Designing a nanobody against an Alistipes restriction endonuclease subunit S

The starting design is a nanobody that rests all three CDR loops and part of its framework against restriction endonuclease subunit S from Alistipes. The target shown may be one domain of that protein.

Target: MRLSSICALIDGEKKEGQQLCLDAKFLRGKSTGEYQQRGKFVHKGDNIILVDGENSGEVFTVPCDGYMGSTFKQLWVSSAMHLPYVLNFILFYKELLRKSKRGAAIPHLNKEIFYSLIIGMPPYREQQRISARIDELSQLFK

Starting design: QVQLVETGGGLVQPGGSLRLSCTASGFTFRDHPMTWYRQAPGKQRELVAVITDNPKYTNYTDSVRGRFTISRDNTKNMVYLQMNSLKPEDTAVYYCNVDEASSWGQGTQVTVSS

Modelled complex:
């Protein structure tokens, strides 16, 4: 199935008022955060994906309400999918996309390429098993 | 060039129903998730519903869940919003969109009033 059949990139909802900025430094625990007076609002538990910069394709689960940084889009994933399964798939193709650039930076996520990626859609419990197997293999190659 | 044309708005009494339509052109419609947004006077535009290019997968903002249904027809390049059990707080201009709000149509006015 195309990745666009189980998820969508959403720009979020513009909002006014003081809110915490959920930029990549904050989400990685490398800052206490800054406040902004306007932005694209997201709720705790939403998923957001980096679409600009060298780490394009990295997904975060939002830890608190706030404005997502300008380098993000909201990523909605259907509840029919096991989220870790989808995240493992995106991580694999993030690395593939990085390798397709011969020394050039990957400055942004190409939406058309992202949506066209082919993801397998086994039953939900099999998605859980596949995710667990990937995690086991990742530990072995550390 | 992306073009989005919303129709089907109107004046309806509380508890009534309306079906909004959006005709899309200028992109490969069947390959893109679609959204509905609304904007009430003096308010920010808010997300209402999303549908993937697989029509089975949808989501809604909490205030409309169970009352509104998003659907699409890939053969006609159309997306729909069936609105049932309408309330005065649903009064807004409704917009469809492709992707992260890169293009907007004129919208269609929905007014729920007794």
């Amino acid at each position: 199935m195309r990745l666009s059949s189980i998820c969508a990139l959403i720009d979020g909802e513009k909002k006014e008022g003081q809110q915490l900025c959920l930029d990549a430094k904050f989400l990685r625990g490398k800052s206490t955060g800054e406040y902004q007076q306007r932005g694209k609002f997201v709720h705790k538990g939403d998923n957001i994906i980096l679409v600009d910069g060298e780490n394009s394709g990295e997904v975060f689960t939002v830890p608190c309400d706030g404005y997502m940084g300008s380098t993000f889009k909201q990523l909605w994933v259907s509840s029919a999918m096991h989220l870790p399964y989808v995240l493992n798939f995106i991580l694999f193709y993030k690395e593939l996309l990085r390798k397709s650039k011969r020394g050039a930076a990957i400055p942004h996520l190409n939406k058309e390429i992202f949506y066209s990626l082919i993801i397998g859609m086994p039953p939900y419990r099999e998605q859980q098993r596949i995710s667990a197997r990937i995690d086991e293999l990742s530990q072995l190659f550390k | 060039q992306v073009q989005l044309v919303e129709t089907g708005g109107g004046l309806v009494q509380p508890g009534g129903s309306l079906r909004l339509s959006c005709t899309a052109s200028g992109f490969t419609f069947r390959d893109h998730p679609m959204t509905w947004y609304r904007q009430a006077p003096g308010k920010q535009r808010e997300l209402v519903a999303v549908i993937t290019d697989n029509p089975k997968y949808t989501n809604y903002t909490d205030s409309v869940r169970g009352r509104f249904t998003i659907s699409r027809d890939n053969t006609k390049n159309m997306v729909y919003l069936q609105m049932n059990s309408l309330k005065p707080e649903d009064t807004a201009v409704y917009y469809c969109n492709v992707d992260e709000a890169s293009s907007w149509g004129q919208g269609t006015q929905v007014t729920v009033s007794s």

Numbering is sequential along each chain and follows no antibody scheme. Every structure and binding effect described here is a computational prediction, not a measurement.

CDR1 meets target R2, E112 and Y115. CDR2 lies along target S4 to C7 and against W76, while CDR3 reaches target K73 and K111. Framework residues Q44 and L47 touch target K14 and E13, respectively. Each round changes the binder, working from the best design so far.

1. Q: In CDR1, H32 hydrogen-bonds to target E112. What does H32F do? A: The change is predicted to be harmful and is dropped. F32 leans on target Y115, but that packing probably does not repay the lost hydrogen bond.

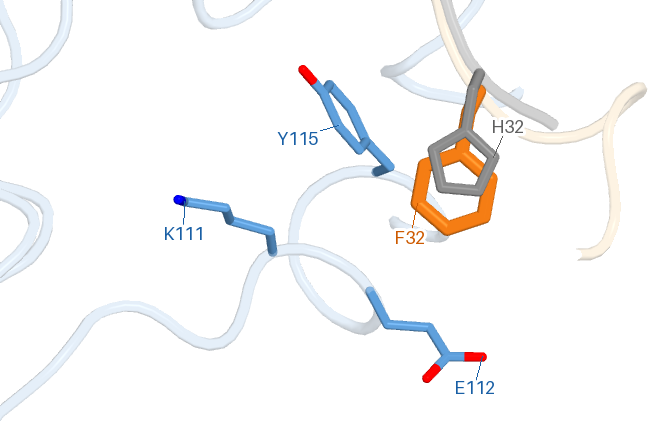
H32F beside target K111, E112 and Y115, with the old side chain gray, the new one orange and target residues blue. In every panel, a dashed line is a polar contact in that particular model; some don't hold up in repeat predictions, and the text doesn't count them.

2. Q: In CDR2, T58 grazes target W76 and N59 rests against it. How does T58Y/N59F fare? A: The pair is predicted to be very harmful and is discarded. No reliable binding pose emerges. Two added rings may crowd the tryptophan, though neither change is tested alone.

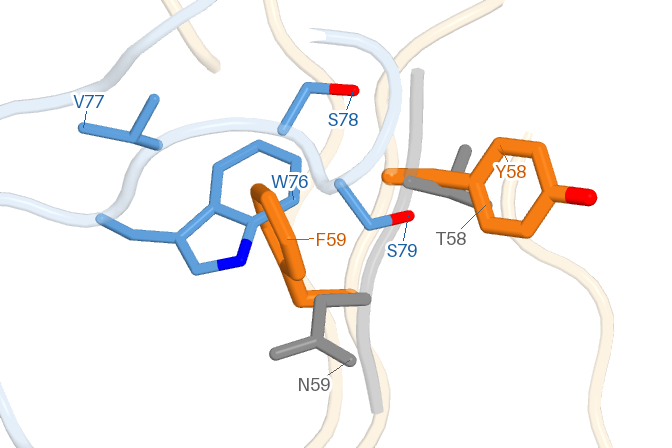
T58Y/N59F laid onto the earlier design's pose, near target W76, V77, S78 and S79.

3. Q: D31 in CDR1 forms a salt bridge with target R2, as D99 in CDR3 does with target K111. What follows from D31E/D99P? A: This is predicted to be harmful, so the starting design stays. E31 keeps its packing and backbone hydrogen bond with target R2, while P99 only brushes target L9. Both salt bridges disappear, a plausible cause.

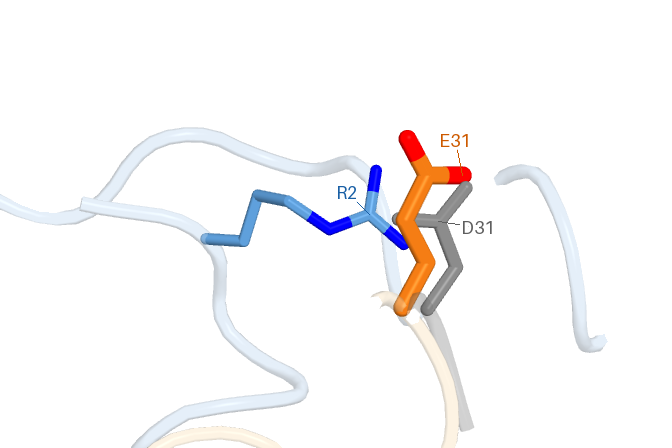
D31E beside target R2.

4. Q: E100 in CDR3 lies against target K73. What is the effect of E100R? A: The charge reversal is predicted to be very harmful and is not kept. The binder cannot be placed with confidence, perhaps because target K73 and K111 repel the arginine.

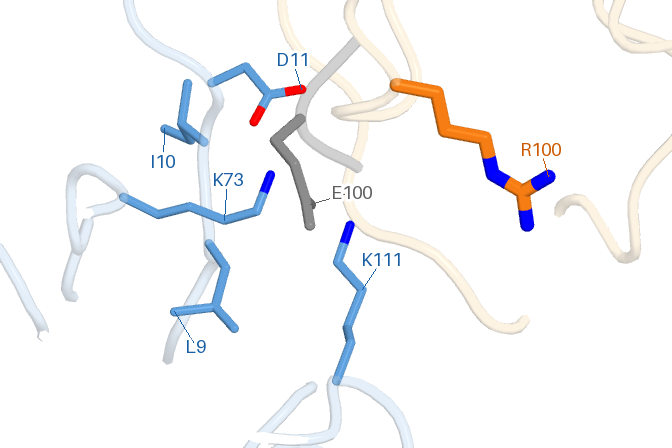
E100R with target L9, I10, D11, K73 and K111.

5. Q: D53 in CDR2 forms a salt bridge with target R2 and hydrogen-bonds to target S4 and S5. What happens with D53A? A: The change is predicted to be helpful and gives the best design so far. A53 retains only the packing and backbone-to-backbone hydrogen bond with target S4. The contacts do not explain the gain; possibly alanine avoids the cost of stripping water from a charged group.

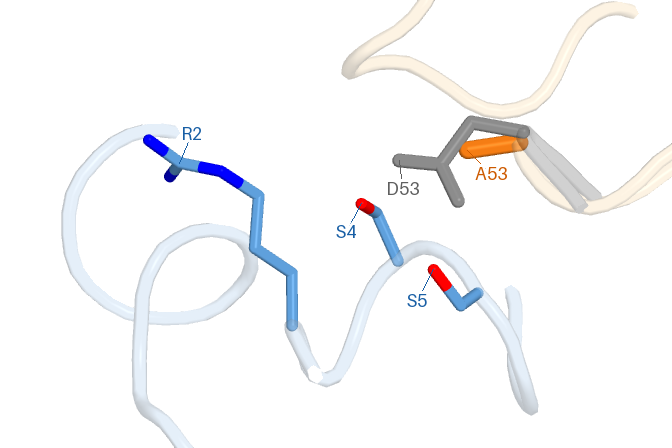
D53A with target R2, S4 and S5.

6. Q: A53 holds target S4, and N59 rests on target W76. How does A53S/N59D compare? A: Predicted to be harmful, the pair is set aside. S53 adds hydrogen bonds to target S4 and S5, and D59 adds one to target W76. These may not repay the partial burial of polar groups, although the two effects cannot be separated.

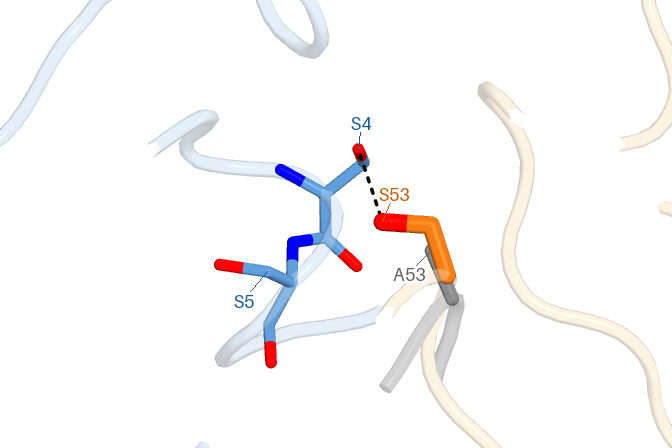
A53S with target S4 and S5.

7. Q: A53 both touches target S4 and bonds to its backbone. What does A53G do? A: Glycine is predicted to be harmful, so alanine stays. The backbone bond survives but the packing goes. This suggests that the methyl group fills useful space, and it may also steady the loop.

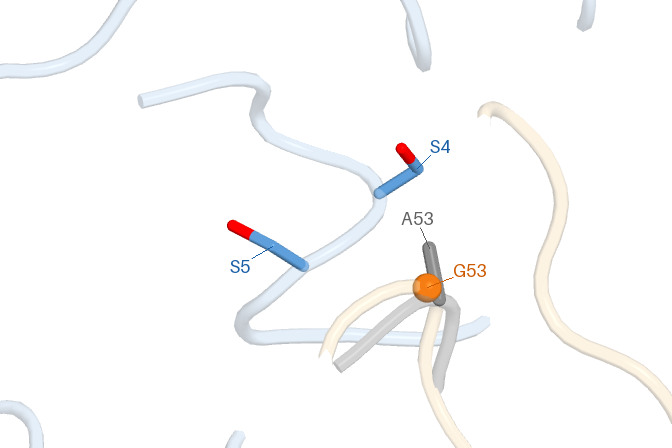
A53G with target S4 and S5.

8. Q: H32 hydrogen-bonds to target E112, while T52 in CDR2 bonds to the backbone of target S5 and nestles among S5, I6, C7 and W76. What comes of H32K/T52H? A: The combination is predicted to be very harmful and is dropped. It yields no dependable pose. Histidine may be too bulky for the threonine's niche, but the lysine could also be responsible.

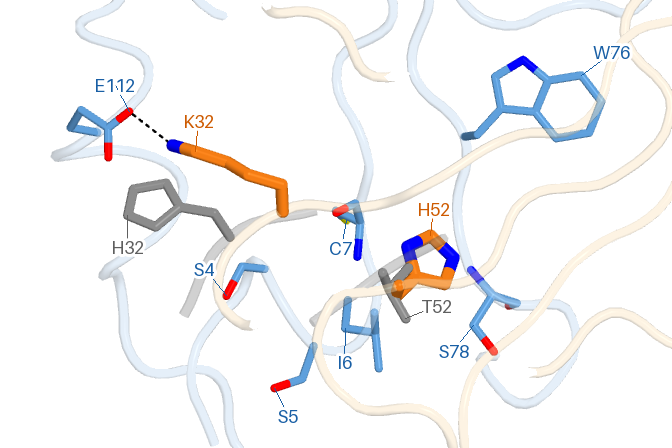
H32K/T52H with target S4 to C7, W76, S78 and E112.

9. Q: Y57 in CDR2 lies on target I6, S78 and A80, and V98 in CDR3 has no lasting target contact. How does Y57V/V98I fare? A: The pair is predicted to be helpful and is carried forward. V57 sits against target W76, and the I98 backbone hydrogen-bonds to target K111. Elsewhere, H32 meets target Y115 and framework Y37 bonds to the backbone of target G12. The binder seems to settle differently, with neither change earning sole credit.

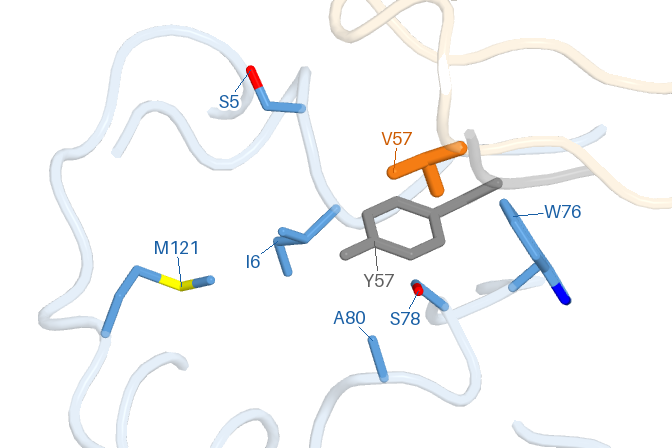
Y57V with target S5, I6, W76, S78, A80 and M121.

10. Q: D31 now bonds through its backbone to target S4, and N59 still touches target W76. What is the result of D31N/N59M? A: Together they are predicted to be helpful, and both join the best design so far. N31 hydrogen-bonds to target S4 and S116, M59 lies against target W76, and H32 gains a bond to target K111. A neutral amide may suit the serines and flexible methionine the indole ring, but their shares are unknown.

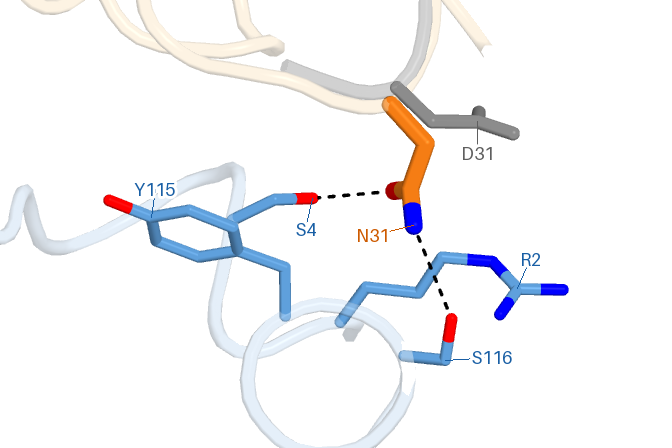
D31N with target R2, S4, Y115 and S116.

11. Q: T52 touches target S5 and bonds to its backbone. D99 now lies along target L9, I10 and D11, bonding to the D11 backbone and, through its own backbone, to target K73. What does T52S/D99L do? A: It is predicted to be very harmful and is not kept. S52 preserves the threonine's contacts, whereas L99 touches target L9 and I10 without hydrogen bonds. CDR1 also loses bonds to target S116 and K111. Position 99 looks the likelier cause, though it is not isolated.

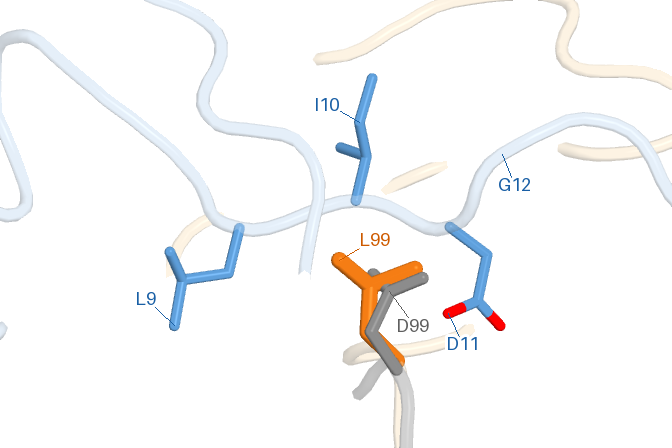
D99L with target L9, I10, D11 and G12.

12. Q: N31 bonds to target S4 and S116, and V50 in CDR2 touches target I10. What happens with N31Q/V50R? A: These changes are predicted to be very harmful, and both are discarded. No trustworthy pose is found. A long, charged arginine may fit poorly against isoleucine, and glutamine may overreach the serines.

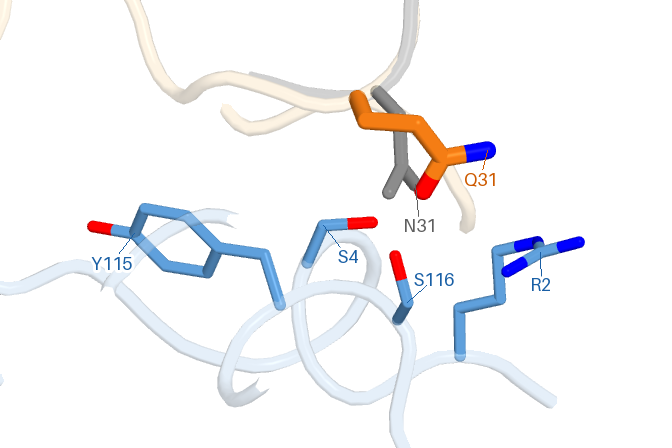
N31Q laid onto the earlier design's pose, near target R2, S4, Y115 and S116.

13. Q: I98 meets target K111 through a backbone hydrogen bond. How does I98W compare? A: Tryptophan is predicted to be very harmful, so isoleucine remains. W98 makes no persistent target contact, and the CDR1 hydrogen bonds rearrange, with H32 returning from target K111 to E112. The large ring probably disturbs how the loops sit.

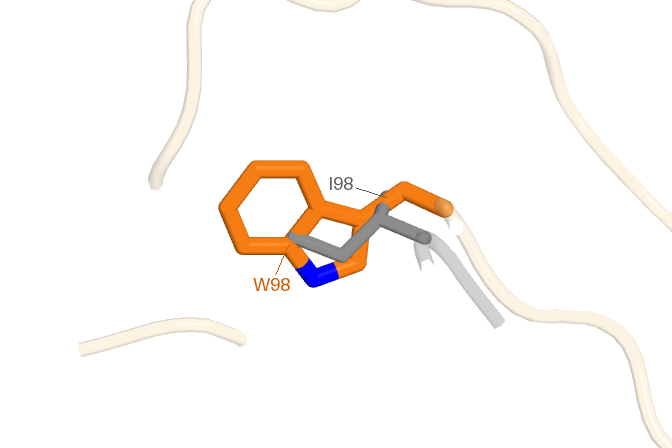
I98W, with no target residue near enough to draw.

14. Q: N31 bonds to target S4 and S116, and D99 to target D11 and K73. What follows from N31E/D99V? A: The pair is predicted to be very harmful and is dropped. E31 trades the serine bonds for a salt bridge with target R2. V99 touches target L9, I10, K73 and K111 without hydrogen bonding, and I98 loses its bond to target K111. The new bridge and packing apparently cannot replace the lost bonds.

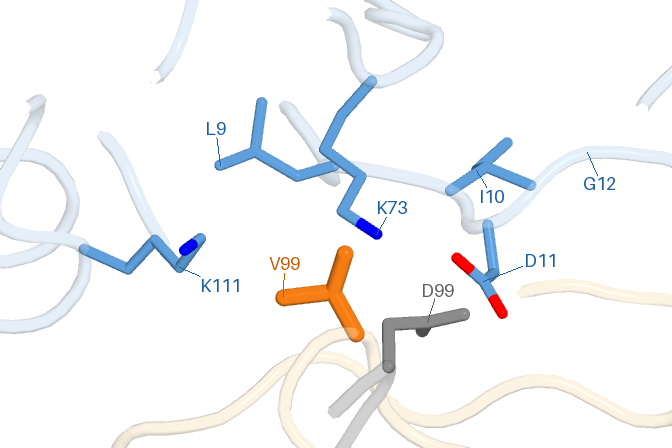
D99V with target L9 to G12, K73 and K111.

15. Q: T58 only skims target W76. What is the effect of T58S? A: The change is predicted to be harmless but brings no clear gain, so T58 stays. S58 makes the same glancing contact, and T52 regains contact with target W76. The missing methyl group probably contributes little.

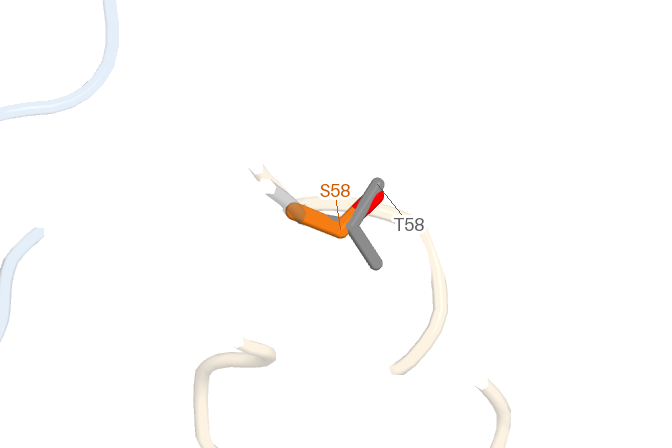
T58S, with no target residue near enough to draw.

The overall best design comes from round 10 and carries D31N/D53A/Y57V/N59M/V98I. Together these changes are predicted to be very helpful relative to the start, and the modelled interface is confident.

Final design: QVQLVETGGGLVQPGGSLRLSCTASGFTFRNHPMTWYRQAPGKQRELVAVITANPKVTMYTDSVRGRFTISRDNTKNMVYLQMNSLKPEDTAVYYCNIDEASSWGQGTQVTVSS

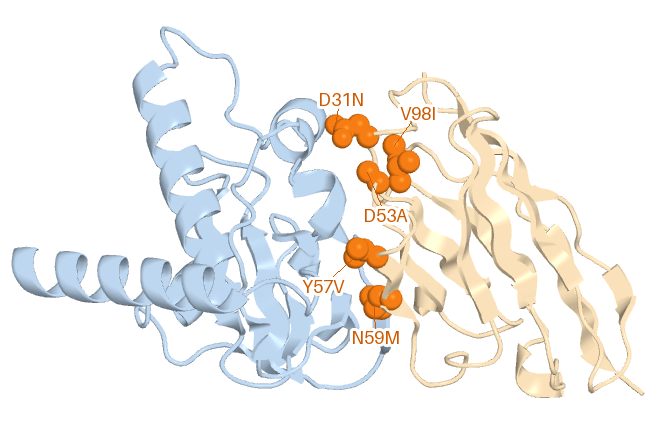
The final complex, with the target pale blue, the binder pale orange and side chains that differ from the start as orange spheres.

Against this target, the predictions favor compact binder residues beside target S4 and S5: threonine at 52, and alanine over aspartate or glycine at 53. They favor nonpolar V57 and M59 against target W76, and N31 and H32 for hydrogen bonds to target S4, S116 and K111. In CDR3 they favor medium-sized I98, D99 bonded to the backbone of target D11, and acidic E100, which ends up paired with target K111. Support for positions 31, 52, 57, 59 and 99 comes only from paired changes and is less certain.

The predictions disfavor phenylalanine at binder position 32, tryptophan at 98 and arginine at 100. More tentatively, they argue against nonpolar replacements at 99, bulky side chains at 50 or 52, and aromatic rings at 58 and 59 together.